Side-chain changes in a minibinder for a DUF3168 domain-containing protein

The starting design was a 79-residue helical minibinder, modelled against a DUF3168 domain-containing protein.

Target sequence: MAVEDDIRRVAAPFVDDRVFPDEAPADTPLPYVTYQQIGGRPFTFLDGLPDKRNGRFQFNLWAETRDEASGLMRALADALELDAVLQATPLGELAGRSEPITKLRGAQQDFSIWFAR

Starting design: GAEELIAQLSEGEQQFVALLQEDPQGRQEMLEFLQQPESESQRYREEEAEIIQFLRLFGVSAETYQRNRELLRRALAAL

Structure prediction before any mutation:
């Protein structure tokens, strides 16, 4: 029902159920993925449907190596796009991330998702 | 005028135009997007992806959008 439930359903297989809105708990084992809805919609008509909302969701997937993070993020992106409910559209390119203090390696991808109001 | 141009669009695109008739700001934003040349910039590609995704809700394929891009611009301009 909620878009968060659908995101968790689709993402869970790639990260052993470690799917979190916004931030992961401290000491979460790798890999895990976080997602958050961010602002910045380009067109007012994206808000113009009575039954549906559009959101831009930023996903960050963290793993032990850059190759692992990128590979899992590509697989997750394909699954989000192909999912019959989410039918997500990737925005921009997959971007590598590094957390300088923790040394985590991440991959980031934004998606446009339509979901029920 | 616009009626003849609209009739040449796919049914889904006709529905999109009808939506924008009730949304002058959305119409203007769409016109501004369609008036610029096609680009490889990240901003252009993201905006185009959003448009294609939205049109898909109306049954419009990416191929139909690309084929009708100039016709759509003309129809929106003529409103």
């Amino acid at each position: 029902m909620a878009v968060e439930d659908d995101i968790r359903r689709v993402a869970a297989p790639f990260v052993d159920d470690r799917v979190f809105p916004d931030e992961a708990p401290a000491d979460t084992p790798l890999p895990y993925v976080t997602y958050q809805q961010i602002g910045g919609r380009p067109f007012t008509f994206l808000d113009g449907l009575p039954d549906k909302r559009n959101g831009r969701f930023q996903f960050n997937l963290w793993a032990e190596t850059r190759d692992e993070a990128s590979g899992l993020m590509r697989a997750l992106a394909d699954a989000l796009e192909l999912d019959a409910v989410l039918q997500a559209t990737p925005l921009g390119e997959l971007a590598g991330r590094s957390e300088p203090i923790t040394k985590l390696r991440g991959a980031q991808q934004d998606f446009s998702i339509w979901f029920a109001r | 005028g616009a009626e003849e141009l609209i009739a040449q669009l796919s049914e889904g695109e006709q529905q999109f135009v009808a939506l924008l008739q009730e949304d002058p700001q959305g119409r203007q934003e769409m016109l501004e997007f369609l008036q610029q040349p096609e680009s490889e910039s990240q901003r252009y590609r993201e905006e185009e992806a959003e448009i294609i995704q939205f049109l898909r809700l109306f049954g419009v394929s990416a191929e139909t959008y690309q084929r009708n891009r100039e016709l759509l611009r003309r129809a929106l301009a003529a409103l």

All structures and outcomes here came from a structural model, so they are plausible predictions that have not been measured.

Helices 2, 3 and 4 of the binder gathered around a largely hydrophobic stretch of the target, Pro42 to Leu49. Binder Phe33 and Ile51 lay against target Phe43, while binder Phe16, Leu20, Met30 and Phe54 surrounded target Phe45. Helix 4 also ran past the target loop from Thr89 to Glu93 and the strand carrying Ser112 and Trp114.

The first design had arginine in place of both Ala2 and Glu46, leucine in place of Ile51 and asparagine in place of Gln53. Predicted affinity fell sharply. Ala2 had made no lasting contact, but Glu46 had formed a salt bridge with target Arg56, and Gln53 had hydrogen-bonded to target Thr89, Ser112 and Trp114. Reversing that charge and shortening that amide may both have hurt, though the variant could not be placed reliably.

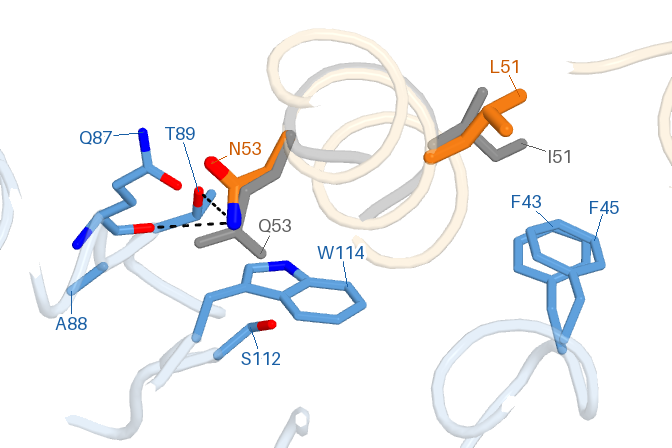
Asparagine in place of Gln53 and leucine in place of Ile51, with old side chains gray, new ones orange, and target residues including Phe43, Thr89 and Trp114 blue. Only one of the repeated predictions is pictured each time, with dashes for its possible hydrogen bonds; only those that persist from model to model count as bonds in the text.

Valine in place of both Phe33 and Ile51, leucine in place of Glu46 and arginine in place of Glu50 came out far behind in the prediction. No dependable binding arrangement emerged. The smaller valines probably left target Phe43 less covered, and leucine could not supply the salt bridge of Glu46.

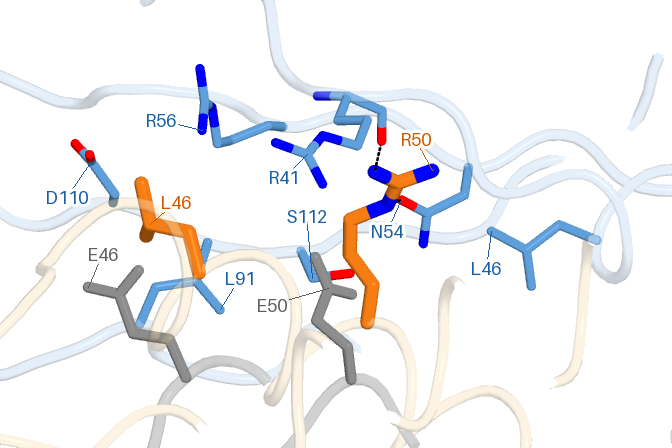
Arginine in place of Glu50 and leucine in place of Glu46, with target Arg56, Leu91 and Ser112.

With aspartate in place of Phe33, valine in place of both Glu47 and Ile51, and serine in place of Gln53, predicted affinity dropped steeply. The first three original residues had all touched target Phe43, and a charged aspartate is a poor partner for that ring. This is only an inference, as the variant's position was uncertain.

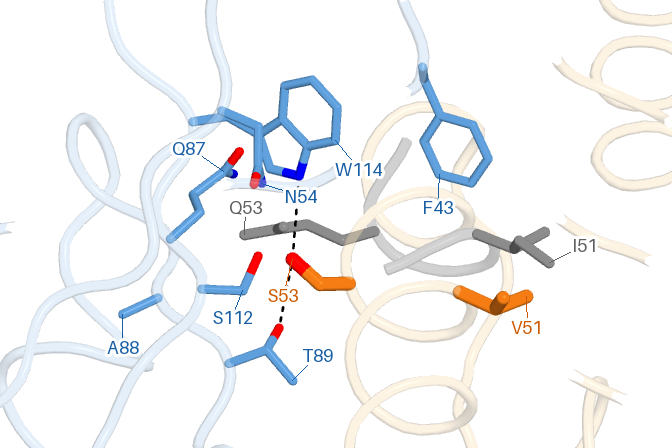
Serine in place of Gln53 and valine in place of Ile51, with target Phe43, Thr89, Ser112 and Trp114.

Asparagine in place of Arg45, isoleucine in place of Glu47 and valine in place of Phe54 caused a large fall in predicted affinity. Binder Arg45 had paired with target Glu93, and Phe54 had touched target Phe45, Leu46, Leu49 and Trp114. The new contacts were unresolved, but valine seems too small to span that patch.

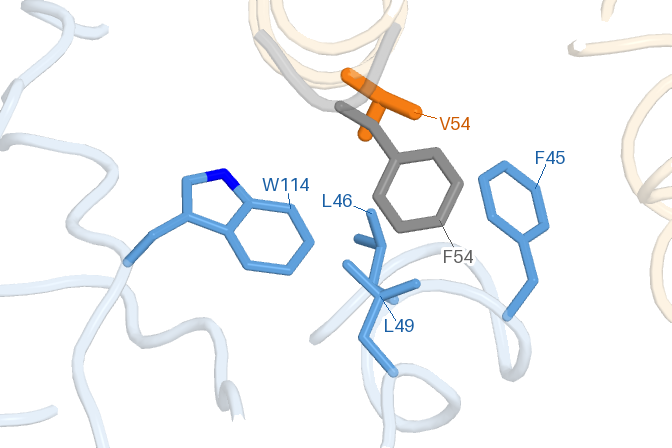
Valine in place of Phe54, with target Phe45, Leu46, Leu49 and Trp114.

The next design carried serine in place of Leu19, leucine in place of Glu29, lysine in place of Arg45 and aspartate in place of Glu50. It finished far behind in the prediction, without a trustworthy orientation. Glu29, on helix 3, had hydrogen-bonded to both the side chain and backbone of target Thr44, which a leucine side chain cannot do.

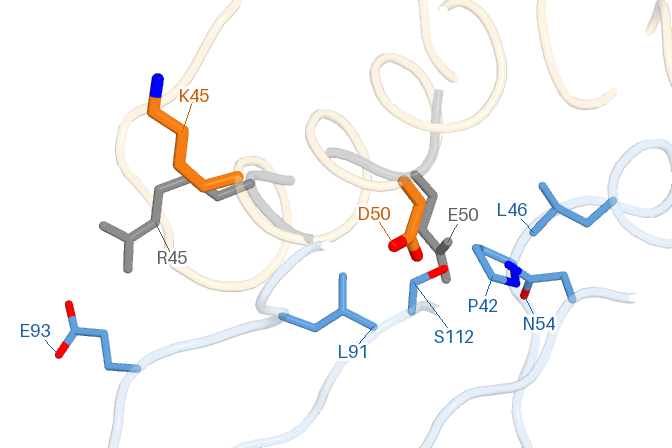
Aspartate in place of Glu50 and lysine in place of Arg45, overlaid on the working design's pose, with target Pro42, Glu93 and Ser112.

Phenylalanine in place of Asp23, glutamate in place of Arg43 and arginine in place of Gln53 lowered predicted affinity greatly. Asp23 had hydrogen-bonded to target Thr44, while Arg43 had no regular partner. The complex was poorly defined, but arginine may have been too long for the hydrogen-bond network of Gln53.

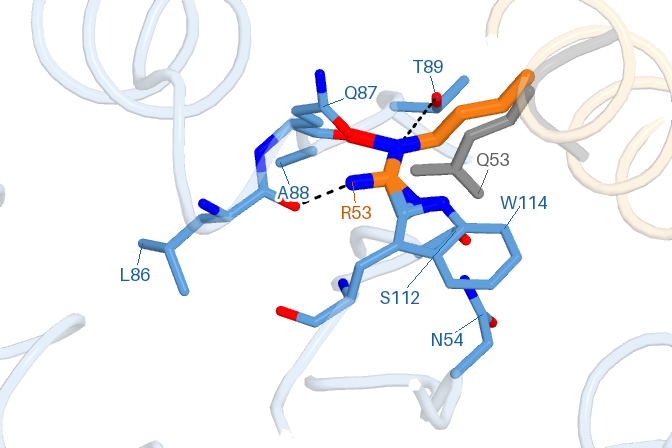
Arginine in place of Gln53, with target Thr89, Ser112 and Trp114.

A design with glutamine in place of Phe33, aspartate in place of Glu50, tryptophan in place of Phe54 and methionine in place of binder Arg56 came out far behind in the prediction. It gave up an aromatic neighbour of target Phe43 and the arginine that hydrogen-bonded to target Thr89. Tryptophan may also have crowded the hydrophobic patch, but there was no reliable structure to check.

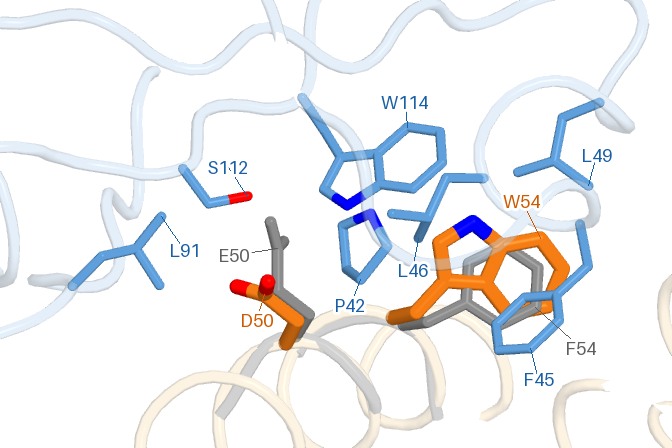
Tryptophan in place of Phe54 and aspartate in place of Glu50, overlaid on the working design's pose, with target Pro42, Phe45, Leu49 and Trp114.

With phenylalanine in place of both Leu9 and Asp23, and tyrosine in place of Phe33, predicted affinity fell. Position 9 stayed out of the interface, and Tyr33 still met target Phe43. In the binder loop, Phe23 traded the hydrogen bond to target Thr44 for packing against Thr44 and Phe45. Binder Gln25 and Gly26 also lost their contacts with Thr44, suggesting that the new ring disturbed its neighbours.

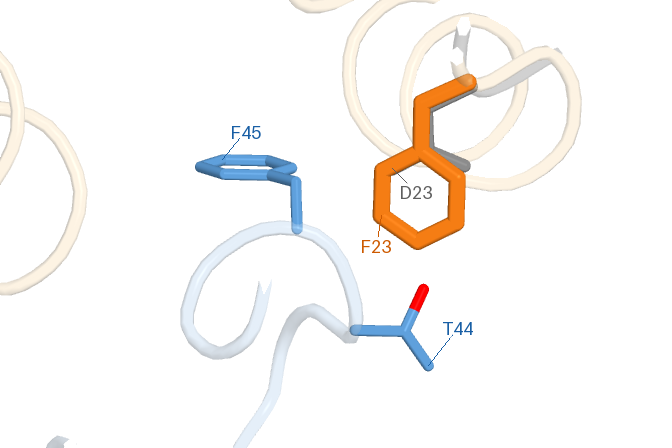
Phenylalanine in place of Asp23, with target Thr44 and Phe45.

Arginine in place of Glu46 and leucine in place of Ile51, now tried as a pair, came out behind in the prediction. Even with Gln53 intact, the binder had no settled position. Repulsion between the new arginine and target Arg56 is plausible, but so is a poorer fit of leucine against target Phe43.

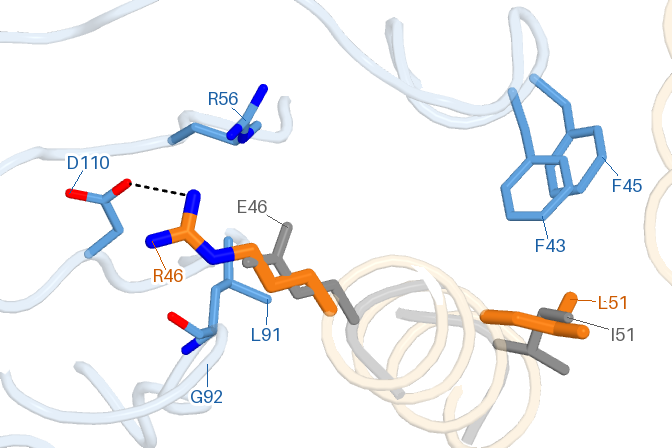
Arginine in place of Glu46 and leucine in place of Ile51, with target Phe43, Arg56, Leu91 and Gly92.

With glutamate in place of Gln35 and glutamine in place of Glu47, predicted affinity rose, and this replaced the start as the working design. Position 35 remained off the interface, Gln47 lay against target Pro42 and Phe43 as glutamate had, and binder Glu50 lost its hydrogen bond to target Ser112. The contacts do not explain the gain, though a neutral amide may be easier to bury beside those nonpolar rings.

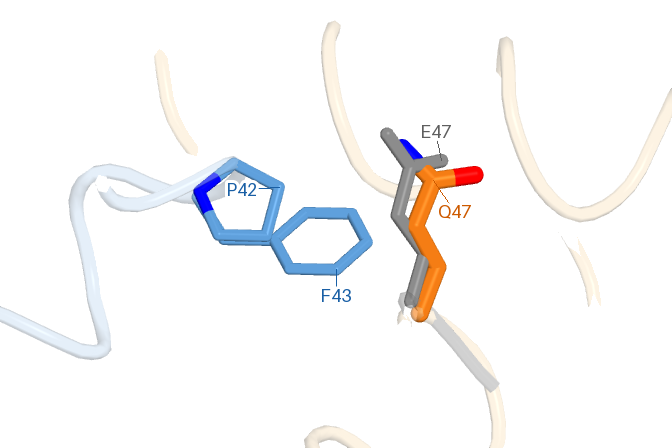
Glutamine in place of Glu47, with target Pro42 and Phe43.

Glutamate in place of Leu19, phenylalanine in place of Glu29, glutamine in place of Phe33 and histidine in place of Gln53 fell far behind the new working design in the prediction. The partners of target Phe43, Thr44 and Ser112 all changed at once. Lost packing and hydrogen bonds probably contributed, but the placement was too doubtful to tell.

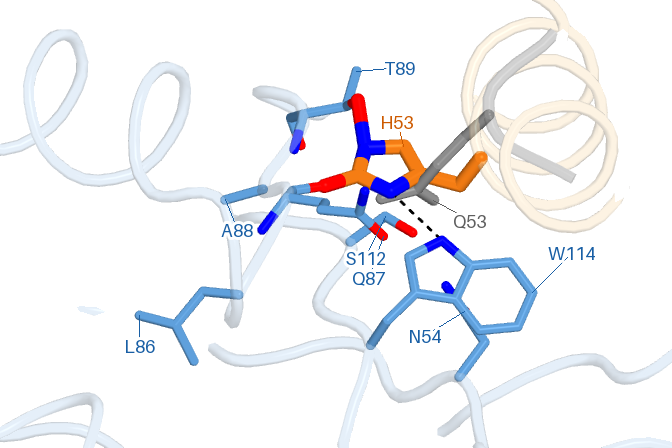
Histidine in place of Gln53, with target Thr89, Ser112 and Trp114.

Asparagine in place of Asp23, arginine in place of Gln42 and glycine in place of binder Arg56 reduced predicted affinity. Asn23 kept the hydrogen bond to target Thr44. Position 42 lost touch with target Gly92, and position 56 lost its glancing contact with target Gln87 and Thr89. Glycine may also have destabilized helix 4.

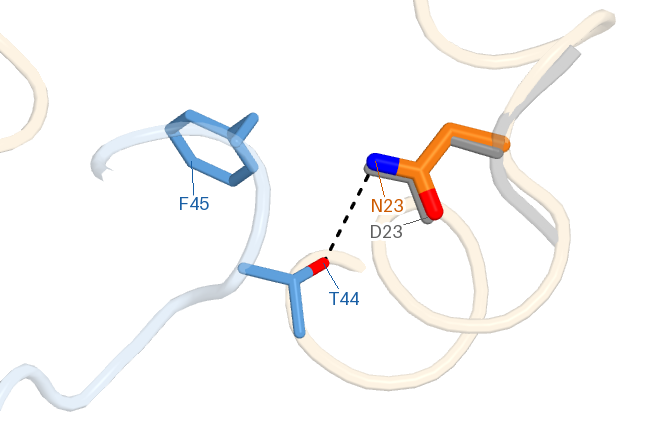
Asparagine in place of Asp23, with target Thr44 and Phe45.

Arginine in place of Gln42, leucine in place of Glu50 and leucine in place of Phe58 came out ahead in the prediction, and all three entered the working design. Leu50 rested against target Pro42 and Leu91, nonpolar neighbours that probably suited it better than they had suited glutamate. Arg42 sat near the like charge of target Arg56, and position 58 made no consistent contact. Elsewhere, hydrogen bonds appeared from binder Gln53 to target Trp114 and from binder Asp23 to the backbone of target Phe45, while binder Glu29 lost one to target Thr44. No single substitution can be credited.

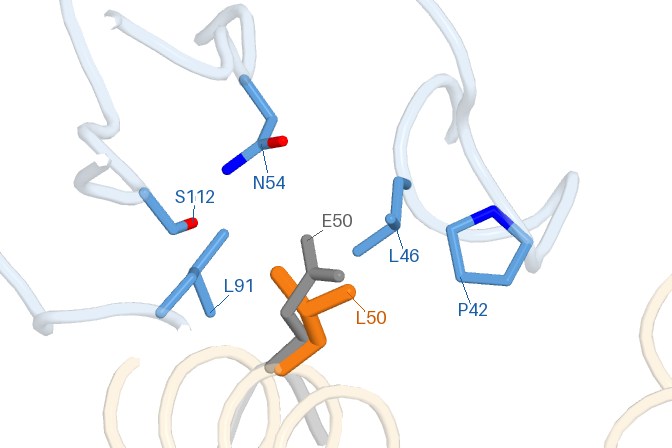
Leucine in place of Glu50, with target Pro42, Leu46 and Leu91.

The following design had arginine in place of Gln21, alanine in place of Met30, phenylalanine in place of Leu57 and methionine in place of Leu58. Predicted affinity rose, and all four were carried forward. Where Leu57 had met only target Trp114, Phe57 also reached target Leu49, Lys52 and Gln87. That broader coverage is a likely contributor, though it was not tested alone. Ala30 retained only a light touch on target Phe45, Met58 grazed target Leu49, and Arg21 stayed clear. Binder Glu29 regained its hydrogen bond to target Thr44, while Asp23 lost both of its own.

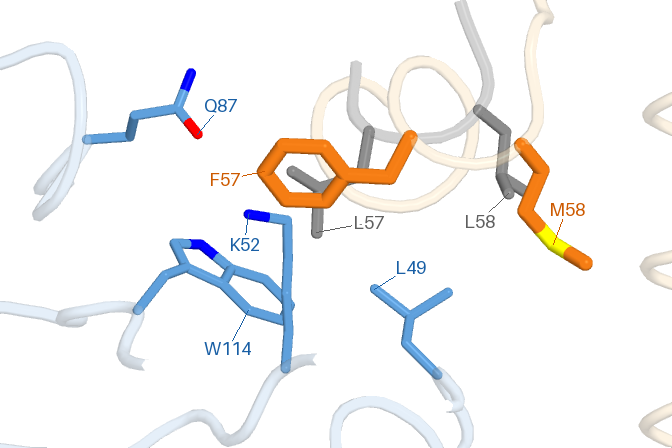
Phenylalanine in place of Leu57 and methionine in place of Leu58, with target Leu49, Lys52, Gln87 and Trp114.

Methionine in place of both Leu19 and Ala30, glutamate in place of Arg43 and asparagine in place of Phe54 sent predicted affinity sharply down. Met30 restored packing against target Phe45, but Met19 only brushed the target. Asn54 sat among target Phe45, Leu46 and Trp114 without reaching Leu49. A small polar amide in such a hydrophobic setting probably cost more than the restored packing returned.

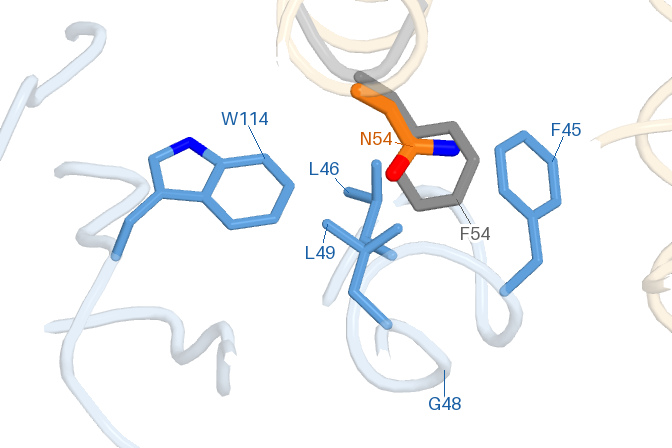
Asparagine in place of Phe54, with target Phe45, Leu46, Leu49 and Trp114.

Valine in place of Leu50 and tyrosine in place of Phe57 left predicted affinity about level, and neither was kept. Val50 exchanged target Pro42 for Leu46 while still touching Phe43 and Thr89. Tyr57 held target Leu49, Lys52 and Trp114 but lost Gln87. Together, these positions appeared to tolerate chemically similar side chains.

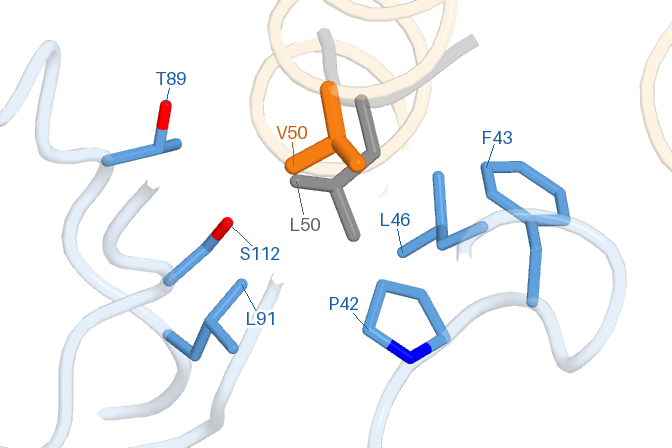
Valine in place of Leu50, with target Pro42, Phe43, Leu46 and Thr89.

The best design overall differed from the start by Arg21, Ala30, Glu35, Arg42, Gln47, Leu50, Phe57 and Met58. It came out far ahead of the start in the prediction, with a confidently modelled interface.

Final design: GAEELIAQLSEGEQQFVALLREDPQGRQEALEFLEQPESESRRYREQEALIIQFLRFMGVSAETYQRNRELLRRALAAL

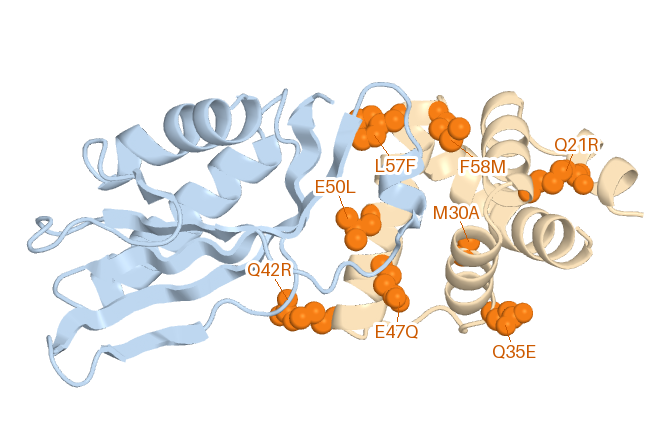
The whole final complex, with the target pale blue, the binder pale orange and side chains that differ from the start as orange spheres.

The predictions favor a binder that covers target Phe43 and Phe45 with hydrophobic side chains, here Phe16, Leu20, Phe33, Ile51 and Phe54. Along helix 4, they favor a neutral residue at 47, an aliphatic one at 50 and an aromatic ring at 57 beside target Leu49 and Trp114. Polar contacts border this core: binder Glu29 bonds to target Thr44, Glu46 to the backbone of target Gly92, and Gln53 to target Gln87, Thr89 and Trp114. In the final model, binder Arg42 also paired with target Glu93.

Because substitutions always came in groups, the cautions are inferences. The predictions argue against small or strongly polar residues at binder position 33 and a bulky ring at 23, and every design that replaced Glu29, Glu46, Ile51, Gln53 or Phe54 lost predicted affinity.